Researcher: This site on a YcfA-like protein from Bacillota mixes hydrophobic side chains with exposed backbone, so a binder has to cover a greasy surface without stranding polar groups. How does my nanobody meet it?

The target sequence: MGKFEKLLKRFNQHPVPLDISYQEAARLLLVIGCSMRKRSGSHRVFTYLGYSKLIVLMENENLRPYQVQDIKDLLKYIGIKAR

The starting nanobody: QVQLVESGGGLVQAGGSLRLSCAVSGRTSDIFAAGWFRQAPGKEREFVATILISIGYTLYADSVKGRFTISRDTAKNMVFLQMNSLKIEDTALYYCAVRKYPGGPITESEDAYDYWGQGTQVTVSS

In silico complex, binder last:
Amino acid sequence: MGKFEKLLKRFNQHPVPLDISYQEAARLLLVIGCSMRKRSGSHRVFTYLGYSKLIVLMENENLRPYQVQDIKDLLKYIGIKAR
Amino acid sequence: QVQLVESGGGLVQAGGSLRLSCAVSGRTSDIFAAGWFRQAPGKEREFVATILISIGYTLYADSVKGRFTISRDTAKNMVFLQMNSLKIEDTALYYCAVRKYPGGPITESEDAYDYWGQGTQVTVSS
């Protein structure tokens, strides 16, 4: 099982995981085709062509539950399912 | 500026197996996804399988799940379709296709694919 497959499964855990790092999430977003822009402070904004919502993560912080959900919503739009 | 050449098609009995290969050449460094489509005589071309090159994520048509496996070898710029437990209804011309750029959903729609091969014939006999 590959590194990204394991990460995708973590996104679907119940209860929502609190231990997904910025580095793991950002890497996933970039390799599935997101663009990233730096904003003020530690804000990192990810966009995906054709998707209307921005995903905002904080560098060097684990993802909060709403950020996990934001990424799950993008994955659903793209059609990437956890297995 | 991507060229695709399929191979590995042929005649096989029902229940048998075939492995299709797709050689990808040209500007290959930024390919987002690769897929297989098929067209039976008198039918529209239909989705079979796709793989996201960067992460290896796969998606299959319901009709082939559990029987077909898409894979890639990024070092050799090859995409494969292992077809097991073949059925007569799998008879078709099989096309390899490539999508260069991300954006929008990973769809079963052929419109999302930018480059196409000429196809390789698979014929399954009873």

Modeller: Every structure and outcome here is computed, with no experiment behind it. Numbering is sequential along each chain, not by an antibody scheme. The binder's CDR2 lies against target Phe4, Val31 and Ile80 and hydrogen-bonds to the target's C-terminal tail. CDR3 covers target Gly33, Tyr77 and Ile78, and its backbone hydrogen-bonds to Tyr48, Leu49 and Ile78. Each variant is compared with the parent sequence, the best design so far.

Researcher: What does Phe32→Tyr + Ile55→Val do to the binder's affinity?

Modeller: It raises the predicted affinity, and both substitutions enter the parent sequence. In CDR1, Phe32 only grazes target Ile32 and Tyr48, whereas tyrosine, with its added hydroxyl, rests against Ile32 and hydrogen-bonds to its backbone. In CDR2, the smaller Val55 keeps isoleucine's contacts with target Phe4 and Val31. The new bond is a plausible cause, but neither substitution is tested alone.

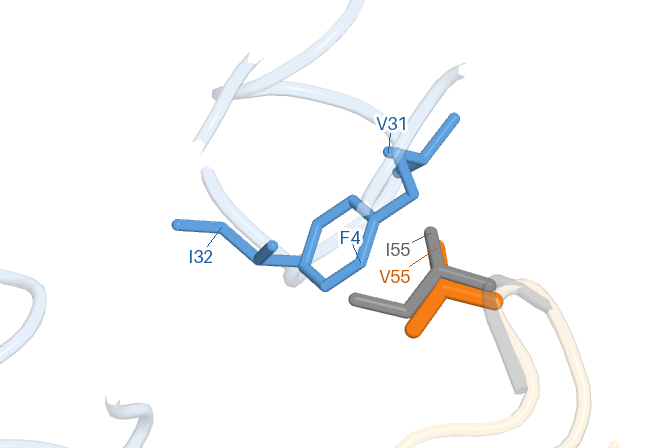
Ile55→Val beside target Phe4, Val31 and Ile32, with the old side chain gray, the new one orange and target residues blue. In every panel, a dashed line is a polar contact in that particular model; the text goes by what most predictions agree on, which may be fewer bonds.

Researcher: Classify the effect of Gly104→Asp: enhancing, neutral or detrimental?

Modeller: Strongly detrimental, in the prediction. The backbone of this CDR3 glycine hydrogen-bonds to target Tyr48 and to the backbone of Leu49. With aspartate, no reliable binding mode emerges. Such a close approach may leave little room for a side chain, or need a conformation that favors glycine.

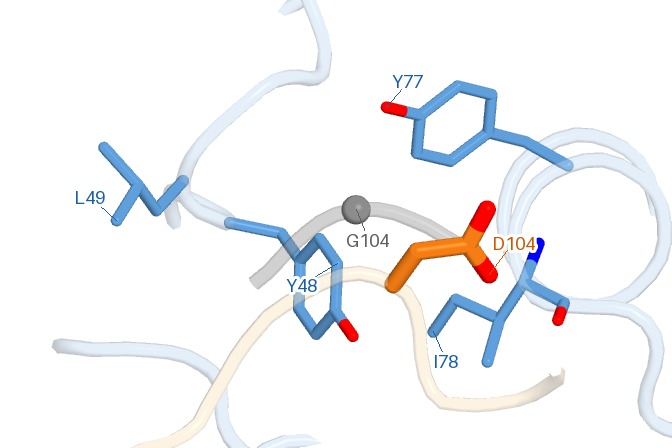
Gly104→Asp laid onto the parent's pose, near target Tyr48, Leu49, Tyr77 and Ile78.

Researcher: Before I order Gly103→Gln + Ile106→Val, does it hurt binding?

Modeller: Yes, predicted binding suffers. In CDR3, Gln103 leans on target Leu49 but gives up glycine's backbone hydrogen bond to Tyr48. Val106 keeps the backbone bond and packing with target Ile78 but falls short of Ile80, and binder Pro105 loses touch with Ile78. Either substitution could carry the cost.

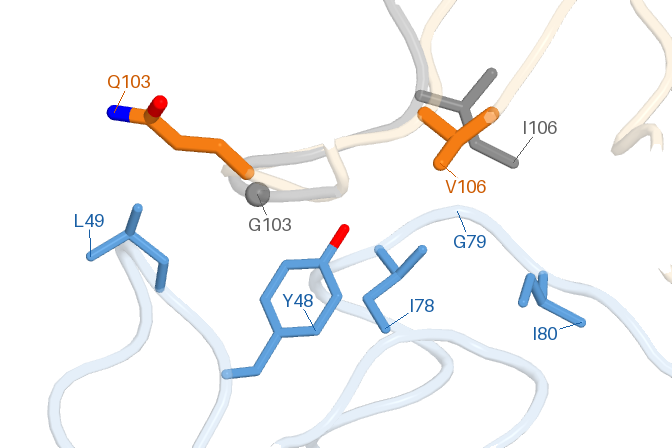
Gly103→Gln + Ile106→Val with target Tyr48, Leu49, Ile78 and Ile80.

Researcher: Determine whether binding rises after Tyr57→Met + Gly104→Ile.

Modeller: No, it is predicted to fall sharply. In the parent, CDR2's Tyr57 lies against target Phe4, Ile80 and Arg83, hydrogen-bonding to Arg83 and the backbone of Gly79 and Lys81. Methionine has neither ring nor hydroxyl, and isoleucine adds bulk where Gly104 meets the target's backbone. The variant cannot be placed with confidence, and the two effects cannot be separated.

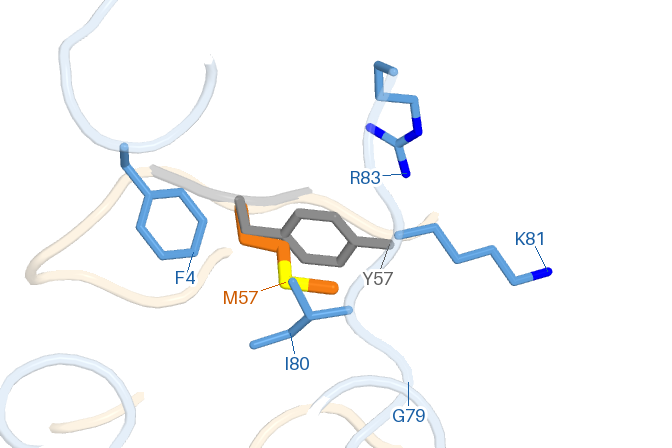
Tyr57→Met laid onto the parent's pose, among target Phe4, Gly79, Ile80, Lys81 and Arg83.

Researcher: What does Val55→Ile + Ile106→Gln do to affinity?

Modeller: It greatly lowers modelled affinity, leaving no dependable pose. Ile55 restores the starting residue, which touches target Phe4 and Val31 just as valine does. Suspicion therefore falls on Gln106, a polar amide replacing a hydrocarbon against target Ile78 and Ile80, though that remains an inference.

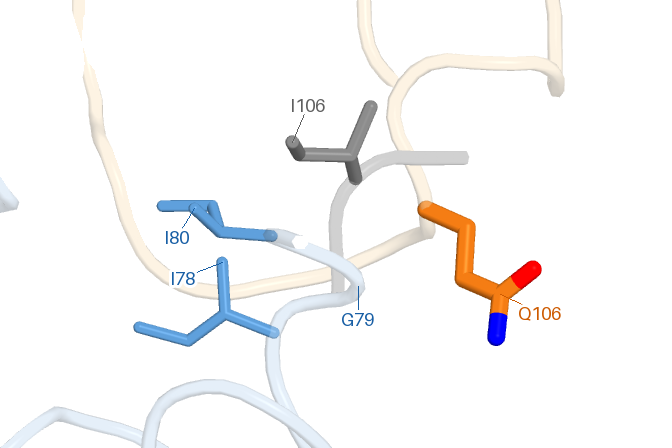
Ile106→Gln laid onto the parent's pose, beside target Ile78, Gly79 and Ile80.

Researcher: Is Gly104→Gln enhancing, neutral or detrimental?

Modeller: Severely detrimental to computed affinity. Gln104 retains the backbone hydrogen bond to target Tyr48 but loses the one to Leu49, and a new contact between binder Pro102 and Tyr48 does not compensate. Glutamine is neutral, so aspartate's charge is unlikely to be the whole problem here. Having a side chain at all may be.

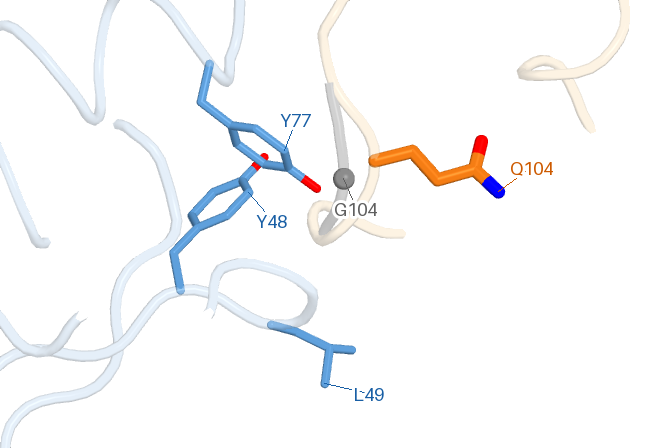
Gly104→Gln with target Tyr48, Leu49 and Tyr77.

Researcher: Before Ser54→Gly + Pro102→Ile goes on the order sheet, does it hurt binding?

Modeller: Yes, binding is expected to suffer badly. CDR2 loses the hydrogen bond from Ser54 to the backbone of target Val31. In CDR3, Ile102 still covers target Gly33, but neighboring Gly103 loses its bond to target Tyr48. Proline's ring may hold the loop in shape, although either loss could matter.

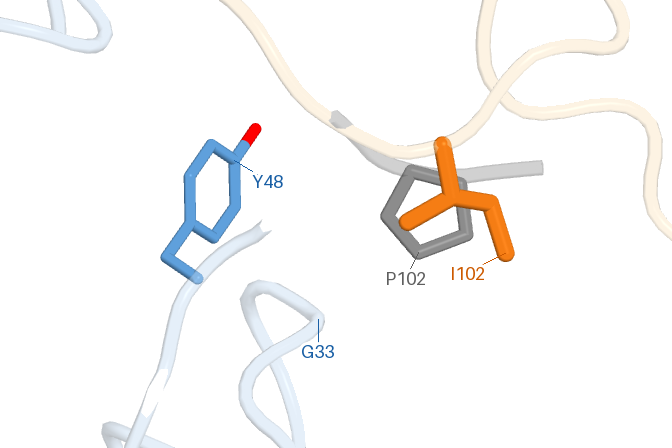
Pro102→Ile beside target Gly33 and Tyr48.

Researcher: Does binding rise after Thr107→Asp?

Modeller: Yes, predicted binding rises, and Asp107 joins the parent sequence. Neither residue at this CDR3 position makes lasting contact with the target, and binder Pro105 even loses its contact with target Ile78. The contacts do not explain the gain.

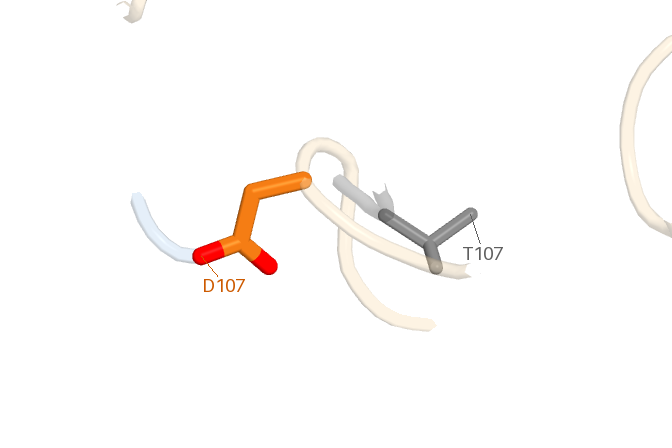
Thr107→Asp, with no target residue close enough to draw.

Researcher: What does Gly103→Met do to affinity?

Modeller: It lowers the computed affinity. Methionine settles against target Leu49 and binder Pro102 reaches target Tyr48, but the backbone hydrogen bond from position 103 to Tyr48 disappears. With this side chain, extra hydrophobic contact apparently does not repay the disturbance to the loop.

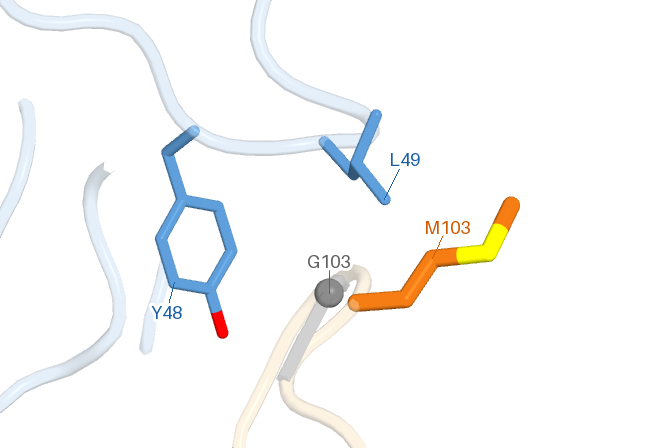
Gly103→Met beside target Tyr48 and Leu49.

Researcher: How would you classify Pro102→Glu?

Modeller: As strongly detrimental to predicted binding. Proline's packing against target Gly33 gives way to a glancing contact with Leu49, and binder Gly103 loses its bond to target Tyr48. Binder Tyr101 now touches Gly33 and Tyr48 and bonds to Gly33's backbone, without rescuing the interface. This single substitution supports the idea that proline organizes CDR3.

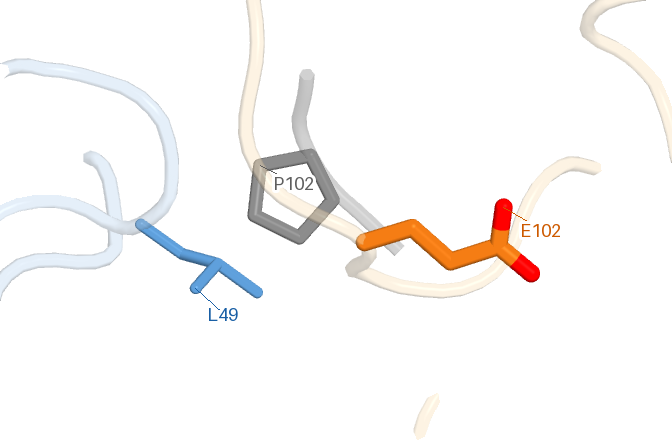
Pro102→Glu near target Leu49, with the parent laid onto the variant's pose.

Researcher: If I order Leu52→Phe + Ser54→Asp, does binding suffer?

Modeller: Yes, heavily, according to the prediction, which finds no convincing pose. In the parent's CDR2, Leu52 just brushes target Ile80, while Ser54 bonds to the backbone of target Val31. Aspartate cannot donate a hydrogen bond as serine can, and phenylalanine may crowd its surroundings. Either could be responsible.

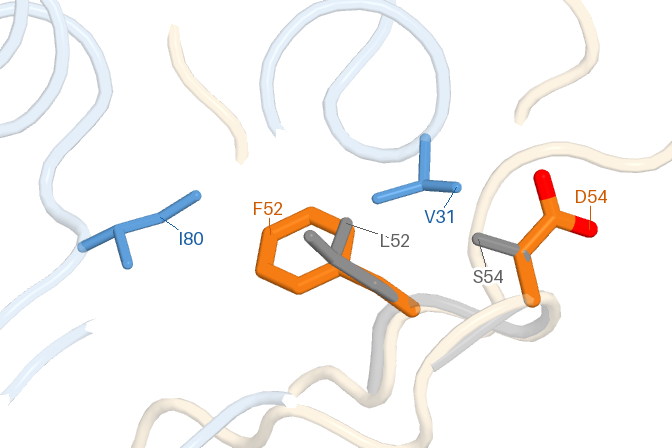
Leu52→Phe + Ser54→Asp laid onto the parent's pose, near target Val31 and Ile80.

Researcher: Determine whether binding rises after Ala33→Leu + Gly103→Ser.

Modeller: No, modelled binding stays about flat, so the parent sequence stands. CDR1 position 33 has no steady hold on the target with either residue. Ser103 trades the bond to target Tyr48 for contact with Leu49, and binder Pro102 gains Tyr48, just as with methionine. Serine may cost less because it is small, or Leu33 may offset its cost.

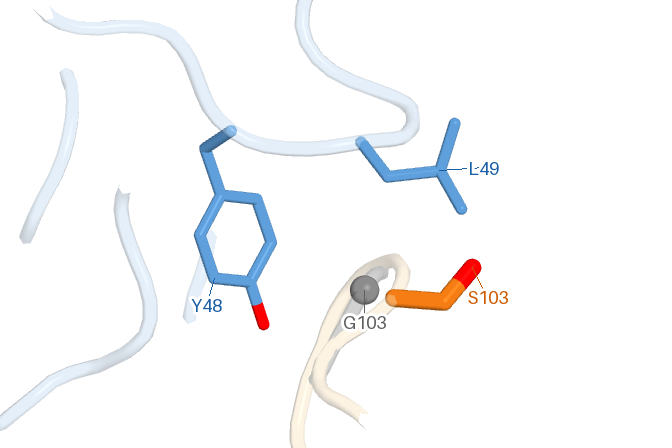
Gly103→Ser beside target Tyr48 and Leu49.

Researcher: What does Ala33→Leu + Ser109→Gly do to affinity?

Modeller: It raises predicted affinity, and both substitutions are carried forward. Neither binder position 33 nor CDR3 position 109 steadily touches the target, before or after. Elsewhere, binder Ser54 gains packing against target Val31, while binder Thr58 loses its backbone bond to target Arg83. An indirect effect on loop shape is possible, but the contacts offer no clear explanation.

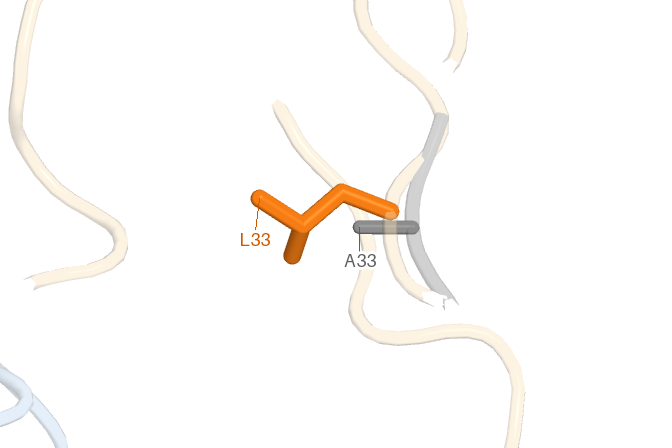
Ala33→Leu, with no target residue close enough to draw.

Researcher: Classify Tyr57→Ile + Ile106→Val.

Modeller: Highly detrimental, as modelled. Ile57 keeps contact with target Ile80 and gains Leu8, but loses Phe4 and the hydrogen bond to Lys81's backbone. Binder Ser54 also loses its packing against target Val31. Val106 preserves the backbone bond and packing with target Ile78, which points toward the missing tyrosine without proving it.

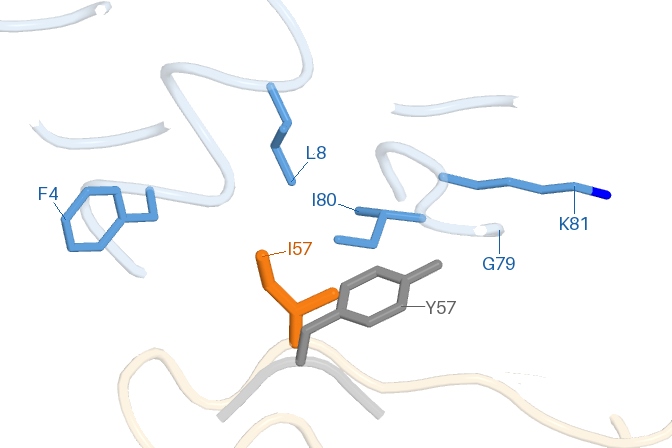
Tyr57→Ile among target Phe4, Leu8, Ile80 and Lys81.

Researcher: Before I order Gly103→Tyr + Ile106→Phe, does it hurt binding?

Modeller: Yes, expected binding drops. Phe106 keeps the backbone bond and packing with target Ile78 and also reaches Ile80. Tyr103 lies against target Leu49, while binder Pro102 and Pro105 gain target Tyr48 and Ile78, respectively. Yet position 103 again loses its backbone bond to Tyr48. More packing seems not to guarantee a better fit, though neither ring is tested alone.

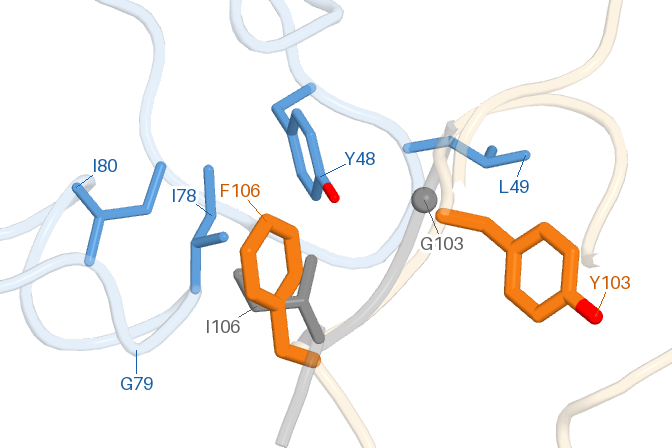
Gly103→Tyr + Ile106→Phe with target Tyr48, Leu49, Ile78 and Ile80.

Researcher: Does binding rise after Tyr57→Val + Pro102→Leu?

Modeller: No, predicted binding falls steeply, with no trustworthy pose. Valine lacks the reach and hydroxyl of Tyr57, which spans target Phe4, Ile80 and Lys81. Leucine removes the rigid proline over target Gly33. Both changes plausibly contribute.

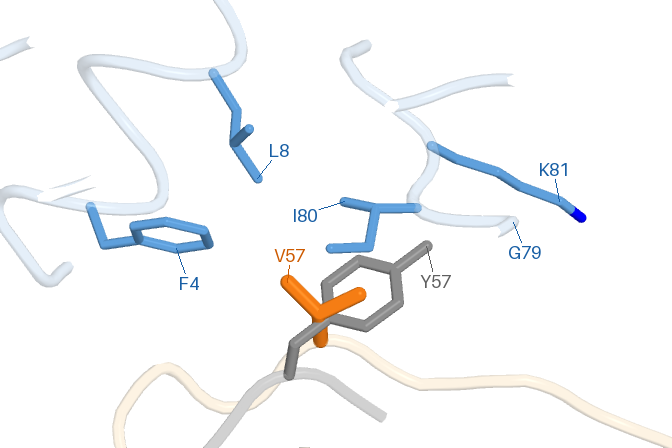
Tyr57→Val laid onto the parent's pose, near target Phe4, Leu8, Ile80 and Lys81.

Researcher: Which design comes out best?

Modeller: The one carrying Phe32→Tyr + Ala33→Leu + Ile55→Val + Thr107→Asp + Ser109→Gly. It is predicted to bind far better than the start, with a confidently modelled interface.

Its sequence: QVQLVESGGGLVQAGGSLRLSCAVSGRTSDIYLAGWFRQAPGKEREFVATILISVGYTLYADSVKGRFTISRDTAKNMVFLQMNSLKIEDTALYYCAVRKYPGGPIDEGEDAYDYWGQGTQVTVSS

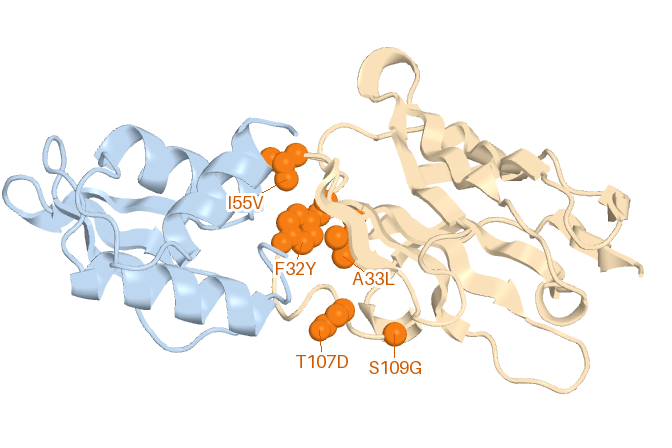
The final complex, with the target pale blue, the binder pale orange and side chains that differ from the start as orange spheres.

Researcher: So what does this target want from a binder?

Modeller: The predictions favor a CDR3 that brings its backbone close to the target: rigid Pro102 over target Gly33, Gly103 and Gly104 bonding to the target's Tyr48–Leu49 loop, Pro105 against target Tyr77, and hydrophobic Ile106 at target Ile78. In CDR2, they favor serine's small hydroxyl at 54, a branched hydrophobic residue at 55 against target Phe4 and Val31, and tyrosine at 57 for both packing and hydrogen bonding. CDR1's Tyr32 plays a similar double role at target Ile32, and bonds to target Tyr48 in the final design. Binder Leu33, Asp107 and Gly109 accompany predicted gains without steady contact.

They argue most directly against replacing Gly104, putting glutamate at 102 or adding a large side chain at 103. From paired substitutions, and so less surely, they also discourage removing Tyr57 or Ser54 and making position 106 polar.